Scientist: The target is a predicted PIN-domain nuclease from Actinomycetes: MRFLADKNISVRLCDHLRAAGHDAVHVDHVGLYDAGDADLLEHARFDQRVVVSAFTDFGLLLAAQRSYGPSVLLTREISVAPAAVLADYFLAHLDLVAHDLRQGAIVAFGAHGIRVRRLPLG

The starting design is a 73-residue minibinder: DDEDDFLAKNKGKSERPKIANAILNHALLQNRLDKSKSPKRRKELKKLIRRKLRIYIKILDNKEYFRKLLKEV

Here is the predicted structure of the unmutated complex.
């Protein structure tokens, strides 16, 4: 699967996802470190990538535009886990949410479960 | 109760997601322990961590990983 990790995501998480065979890029490595949230979503949509972020409220932007994508994976409070542990969690649960992410969804990973909201929001 | 809570949260999941959930939950508790300064709070967190690790050892594959963590608490 193709991912674009926001600046609040460890570069090491991207390394682990690539080692598992995914196409994961970090904003630091594609010249998007200073990009605003709307620009990040636009780039991810054009490049057909799922955005990975810890805390950014892309939901408000996607809802205001009634957008069908890009999909977003939120790590939320679990982002404090070591990158290897977070990567293992991602890889172990990715099959459960892969269809939703391909169709357009916001998926939130949390300590108490996974929440899926299909796009467009509203 | 902790065993029942874990089983309920993981109902219907295969073994890999269950192990990943346990490892993640342990990492989050370890982070809370590392940030705690109160001796009383630290003692309570260590007791909770040990209790959960014993449940994981009982229920899950990957037992040697969790046994190693239990020794370090």
């Amino acid at each position: 699967m193709r991912f674009l990790a926001d600046k609040n995501i460890s570069v090491r998480l991207c390394d682990h996802l690539r080692a598992a065979g995914h196409d994961a890029v970090h904003v630091d490595h594609v010249g998007l470190y200073d990009a605003g949230d709307a620009d990040l979503l636009e780039h991810a949509r054009f490049d057909q990538r799922v955005v990975v972020s810890a805390f950014t409220d892309f939901g408000l932007l996607l809802a205001a535009q009634r957008s069908y994508g890009p999909s977003v994976l939120l790590t939320r409070e679990i982002s404090v886990a070591p990158a290897a542990v977070l990567a293992d969690y991602f890889l172990a649960h990715l099959d459960l949410v892969a269809h939703d992410l391909r169709q357009g969804a916001i998926v939130a990973f949390g300590a108490h479960g996974i929440r899926v909201r299909r796009l467009p929001l509203g | 109760d902790d065993e029942d809570d874990f089983l309920a949260k993981n109902k219907g999941k295969s073994e890999r997601p269950k192990i990943a959930n346990a490892i993640l939950n342990h990492a989050l508790l370890q982070n809370r322990l590392d940030k705690s300064k109160s001796p009383k709070r630290r003692k309570e967190l260590k007791k909770l961590i040990r209790r959960k690790l014993r449940i994981y050892i009982k229920i899950l594959d990957n037992k040697e990983y969790f046994r190693k963590l239990l020794k370090e608490v």

Where do they meet?

Colleague: Along the binder's second helix. Its R16 rests against the target's L91 and A92, P17 against H93, and N21 hydrogen-bonds to H93. Farther along, I23 meets V85, L24 meets I78, V85 and Y89, L28 meets I78 and A111, and N31 meets V80. Throughout, residues numbered above 73 are the target's and the others the binder's. All structures and binding outcomes here are computed, not measured.

Scientist: Call the best design so far the template. How does K13→F fare against it?

Colleague: Far worse, by prediction. K13 sits in a binder loop and only grazes H93, whereas phenylalanine lies against it. That added contact doesn't explain the loss.

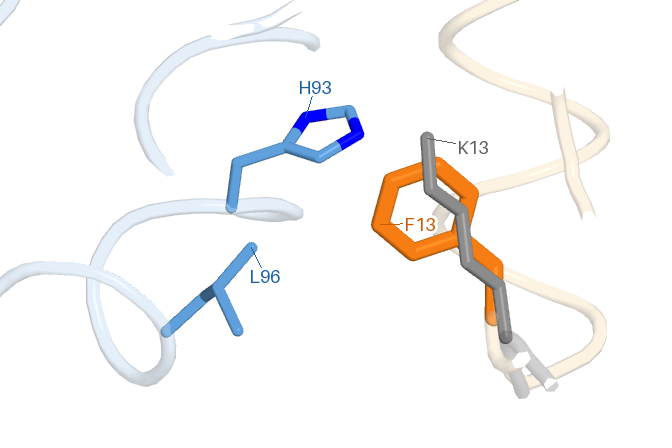
K13→F near H93 and L96, with the old side chain gray, the new one orange and target residues blue. Throughout, dashed lines are the polar contacts of just the one model drawn; some don't hold up in repeat predictions, and the text doesn't count them.

Scientist: A20→P would impair recognition of the target. True?

Colleague: True, predicted recognition suffers greatly. A20, in the second helix, lightly touches D88, Y89, A92 and H93. The proline candidate has no reliable placement on the target. Proline lacks the backbone hydrogen a helix needs, so it may distort the binding helix.

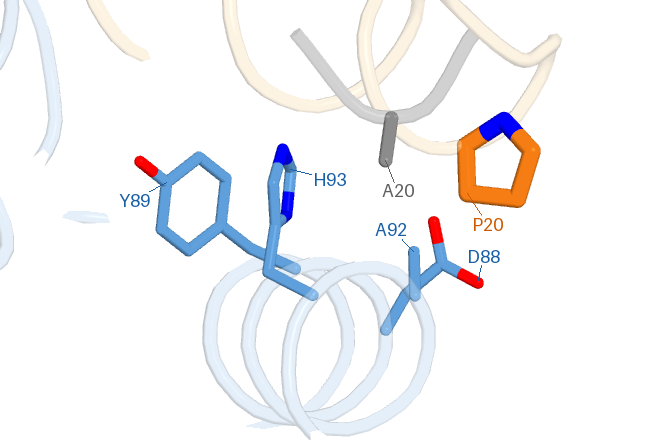
A20→P laid onto the template's pose, near D88, Y89, A92 and H93.

Scientist: Tighter or looser binding after P17→T?

Colleague: Much looser, in the prediction. P17 leans on H93 early in the second helix, and with threonine the binding arrangement becomes uncertain. Proline often suits a helix's first turn, and a short, branched threonine may replace neither its shape nor its contact.

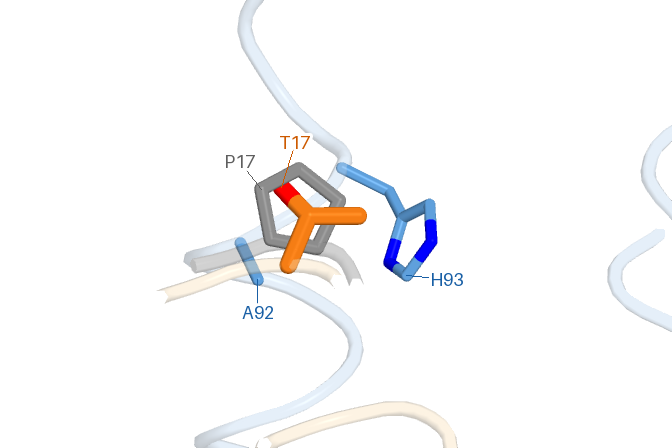
P17→T beside the target's A92 and H93.

Scientist: What happens to binding with I23→K?

Colleague: It is predicted to go up. Isoleucine makes a nonpolar contact with V85, while lysine reaches from the second helix to form a salt bridge with D88. The binder's A27 also gains a contact with A81. Pairing opposite charges plausibly outweighs the lost packing. This candidate becomes the template.

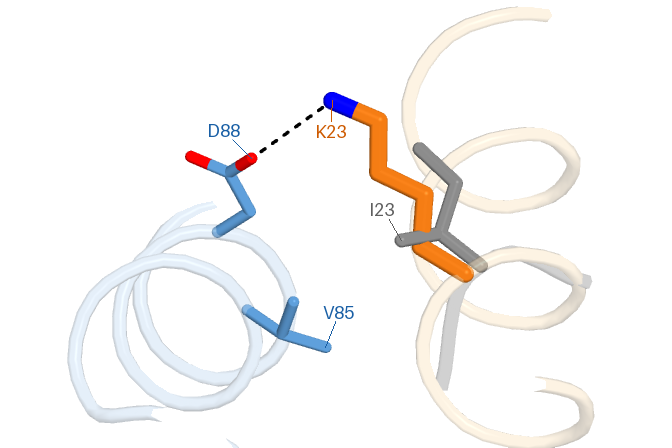
I23→K with the target's V85 and D88.

Scientist: How does K23→L + K35→Y compare with that template?

Colleague: It is expected to fare far worse. Leucine gives up the salt bridge and only brushes V85 and D88. Farther down the helix, K35 grazes V80, while tyrosine finds no lasting partner. Losing the charge pair is a likely cause, although either mutation could contribute.

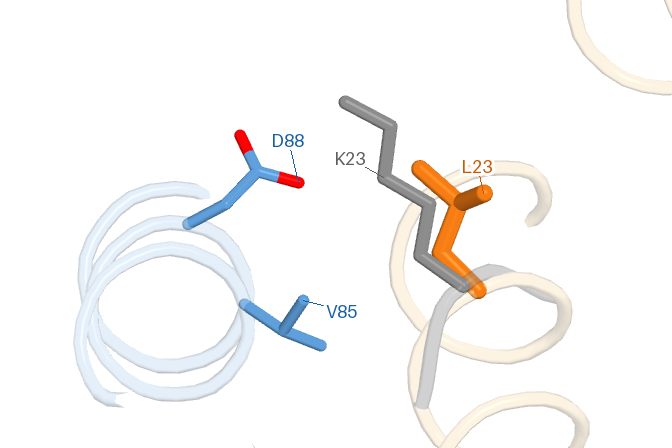
K23→L with the target's V85 and D88.

Scientist: Is it true that A20→F + N21→F would impair recognition?

Colleague: Yes, severely in the prediction, and no dependable complex emerges. One ring replaces a small alanine already close to four target residues, and the other removes the amide that hydrogen-bonds to H93. Crowding, the lost bond or both could be responsible.

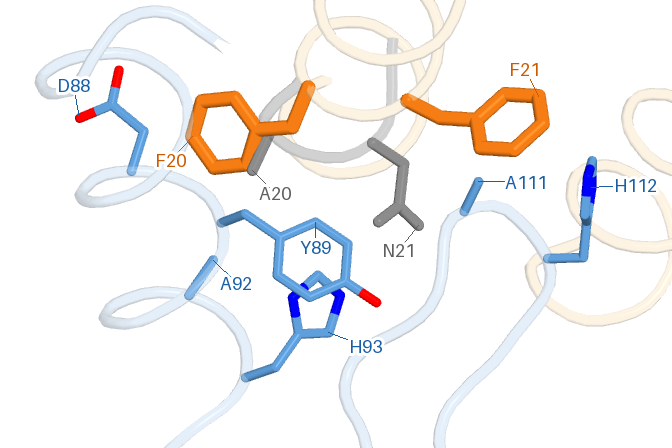
A20→F + N21→F near D88, Y89, A92, H93, A111 and H112.

Scientist: Tighter or looser after K9→Q + N31→D?

Colleague: Neither, really, as modelled. Position 9, in the first helix, makes no persistent target contact with either side chain. At 31, in the second helix, aspartate rests on V80 as asparagine does, probably because their shapes are similar. The template stays.

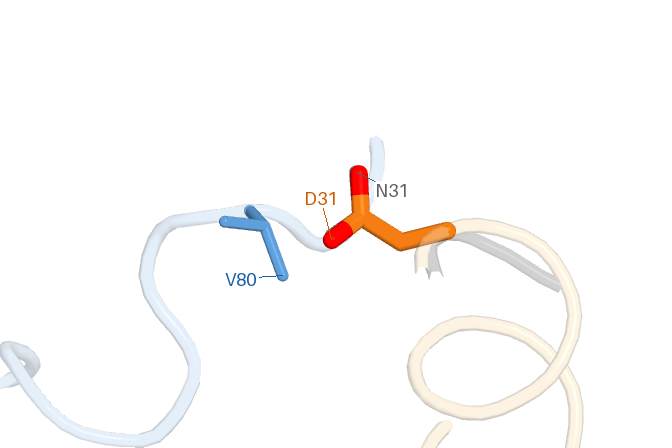
N31→D beside the target's V80.

Scientist: What happens to binding in the L24→W + K35→I candidate?

Colleague: Predicted binding drops sharply. In the template, L24 nestles against I78 and Y89, and K35 skims V80. The candidate can't be placed with confidence. Tryptophan may be too large for leucine's space, but this pair doesn't separate the two mutations.

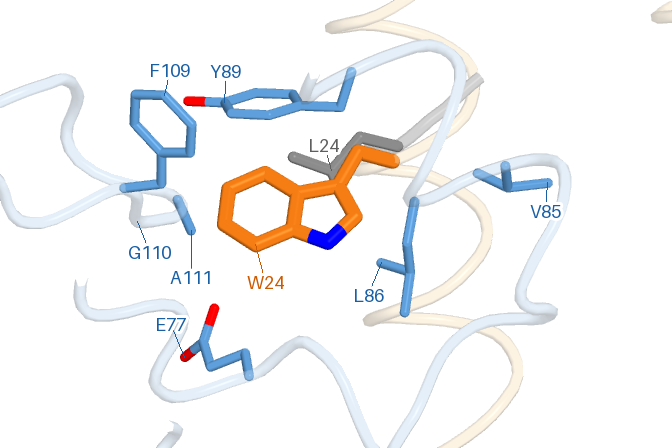
L24→W among target residues including E77, V85, Y89 and A111.

Scientist: Briefly, how does K9→S + A20→N fare?

Colleague: Far worse, computationally, with no trustworthy bound structure. K9 has no steady hold on the target to lose, so suspicion falls on position 20. Asparagine there may crowd the target's helix or bury a polar group without a partner.

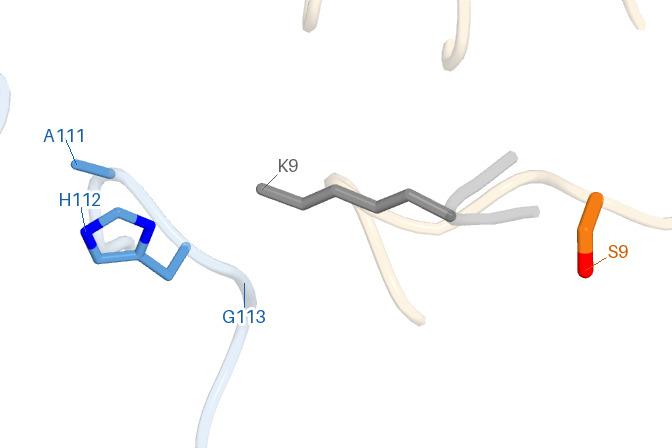
K9→S laid onto the template's pose, with A111, H112 and G113.

Scientist: K9→D + K23→I would impair recognition. True?

Colleague: True, the predicted impairment is large. Position 9 has no regular partner before or after. Isoleucine at 23 returns to V85, and both the D88 salt bridge and A27's contact with A81 disappear. That reverses the earlier gains and supports lysine at 23, though the charge reversal at 9 may also cost something.

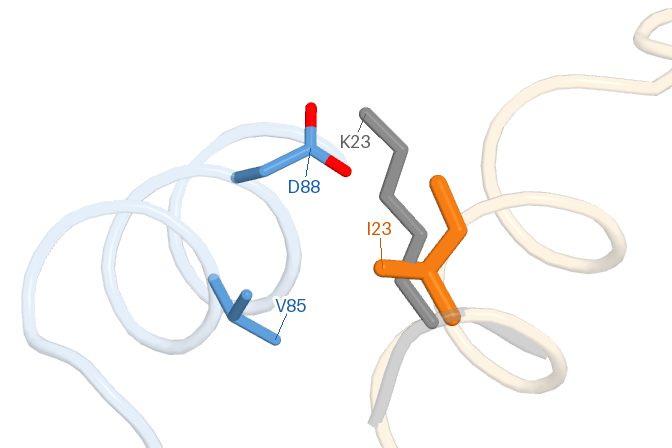
K23→I with the target's V85 and D88.

Scientist: Tighter or looser with L24→F alone?

Colleague: Much looser, according to the prediction. Leucine's packing against I78 and Y89 gives way to an unresolved binding arrangement. Both side chains are hydrophobic, so shape probably matters: a broad, flat ring may not fit where leucine does.

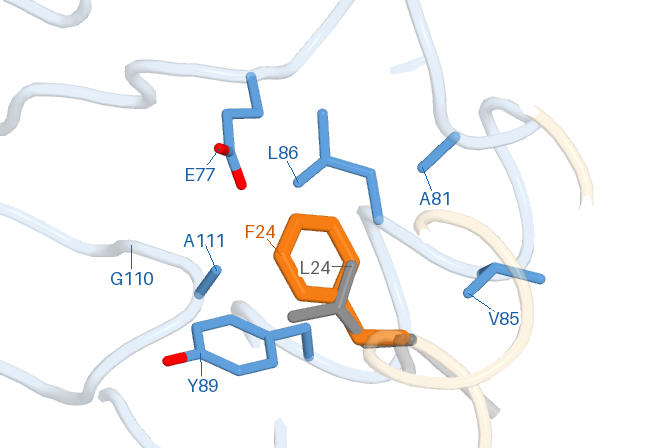
L24→F among target residues including A81, V85, Y89 and A111.

Scientist: And what happens to binding with L24→Y?

Colleague: It is expected to fall steeply, again with no clear placement. Tyrosine brings a ring and a hydroxyl to leucine's spot beside I78 and Y89. Every candidate with an aromatic at 24 fares poorly, which suggests limited room.

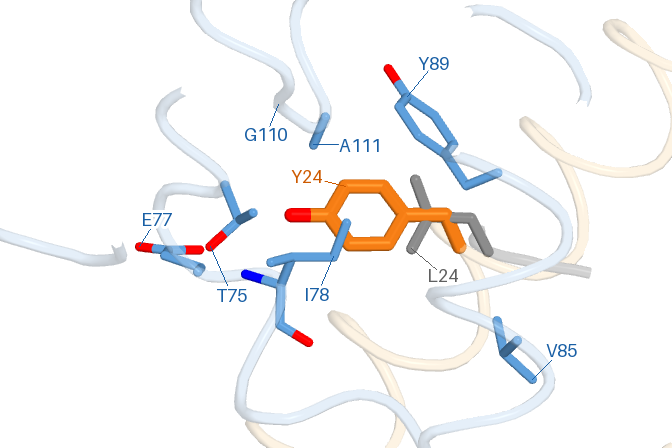
L24→Y among target residues including E77, I78, V85 and Y89.

Scientist: How does A20→K + A27→G fare against the template?

Colleague: Far worse in the prediction, and its contacts can't be read reliably. Lysine puts a long, charged chain where alanine sits close to the target, and having D88 nearby evidently doesn't rescue it. Glycine removes the methyl group touching A81 and may loosen the second helix. Either could do the damage.

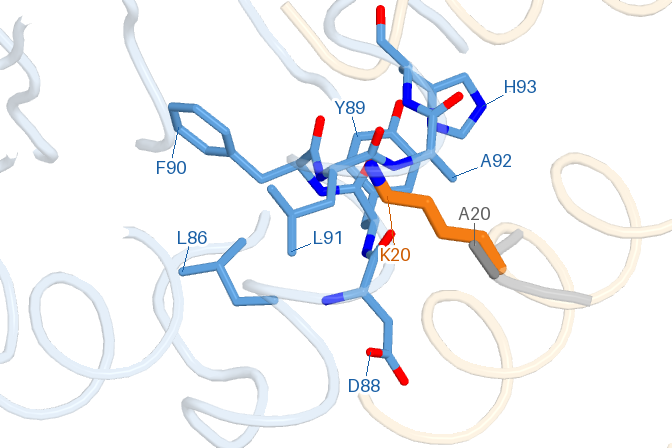
A20→K laid onto the template's pose, near target residues including D88, Y89, A92 and H93.

Scientist: N31→D by itself would impair recognition. True?

Colleague: Not true; predicted recognition stays steady. Both side chains lie against V80, so this contact seems to tolerate a negative charge. The template keeps N31.

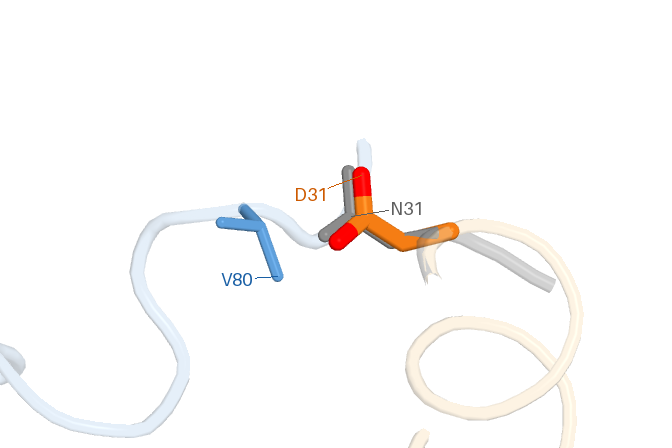
N31→D with the target's V80.

Scientist: Tighter or looser after I59→L?

Colleague: Neither is expected. Position 59 is in the third helix, and neither residue keeps in touch with the target. This conservative swap isn't carried forward.

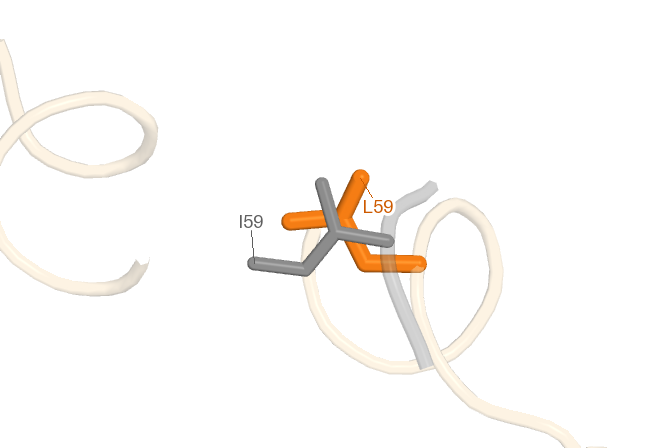
I59→L, with no target residue close enough to draw.

Scientist: What happens to binding with D4→E + P17→Q?

Colleague: It is predicted to rise greatly. Position 4, in the first helix, has no stable target contact either way. At 17, proline rests on H93, whereas glutamine lies against both A92 and H93 and hydrogen-bonds to the backbone of A92. Its longer reach and terminal amide may offer what threonine couldn't. Glutamine is the likelier contributor, but no candidate isolates it. Both mutations enter the template.

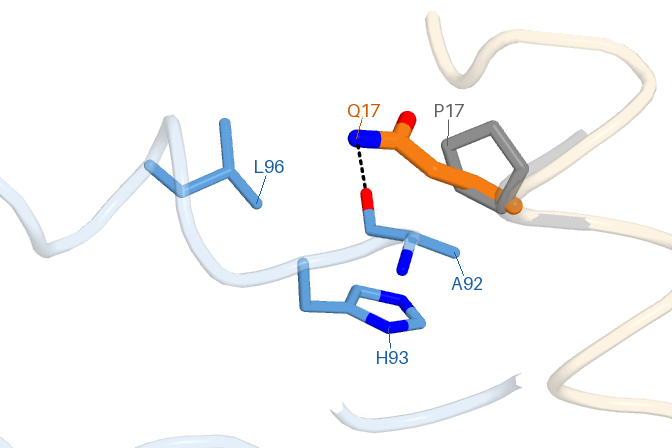
P17→Q beside the target's A92, H93 and L96.

Scientist: Which design is best overall?

Colleague: The one carrying D4→E + P17→Q + I23→K. It has a confidently modelled interface and is predicted to bind far better than the start: DDEEDFLAKNKGKSERQKIANAKLNHALLQNRLDKSKSPKRRKELKKLIRRKLRIYIKILDNKEYFRKLLKEV

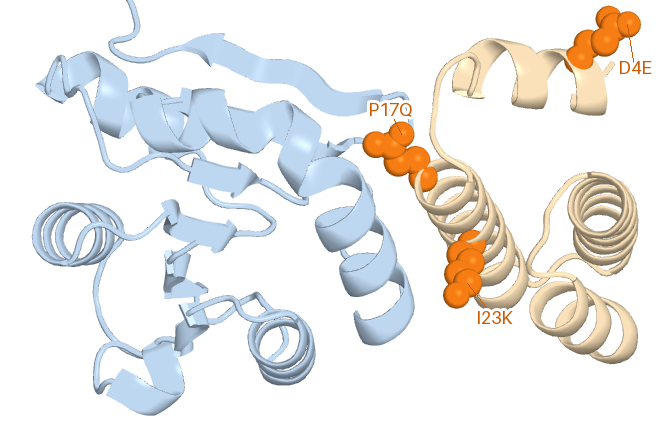
The whole final complex, with the target pale blue, the binder pale orange and the side chains from D4→E + P17→Q + I23→K as orange spheres.

Scientist: So what does this target want from a binder?

Colleague: The predictions favor one helix that combines polar partners with closely fitted packing. On the polar side, they favor lysine at 23 to pair with D88, asparagine at 21 to hydrogen-bond to H93, and probably glutamine at 17 to reach the backbone of A92.

For packing, they favor small alanines at 20 and 27, which rest on D88 and A81 in the final design, and leucine at 24 against I78 and Y89. N21 and A27 change only alongside A20, so their own importance is less certain. R16 on L91 and A92, and L28 on I78 and A111, also carry the interface, though no candidate varies them. Position 31 accepts asparagine or aspartate against V80.

The predictions argue against aromatics at 24, proline or larger side chains at 20, nonpolar replacements for K23, threonine at 17 and phenylalanine at 13. At this site, a side chain's fit and its polar partner appear to count for more than added hydrophobic bulk.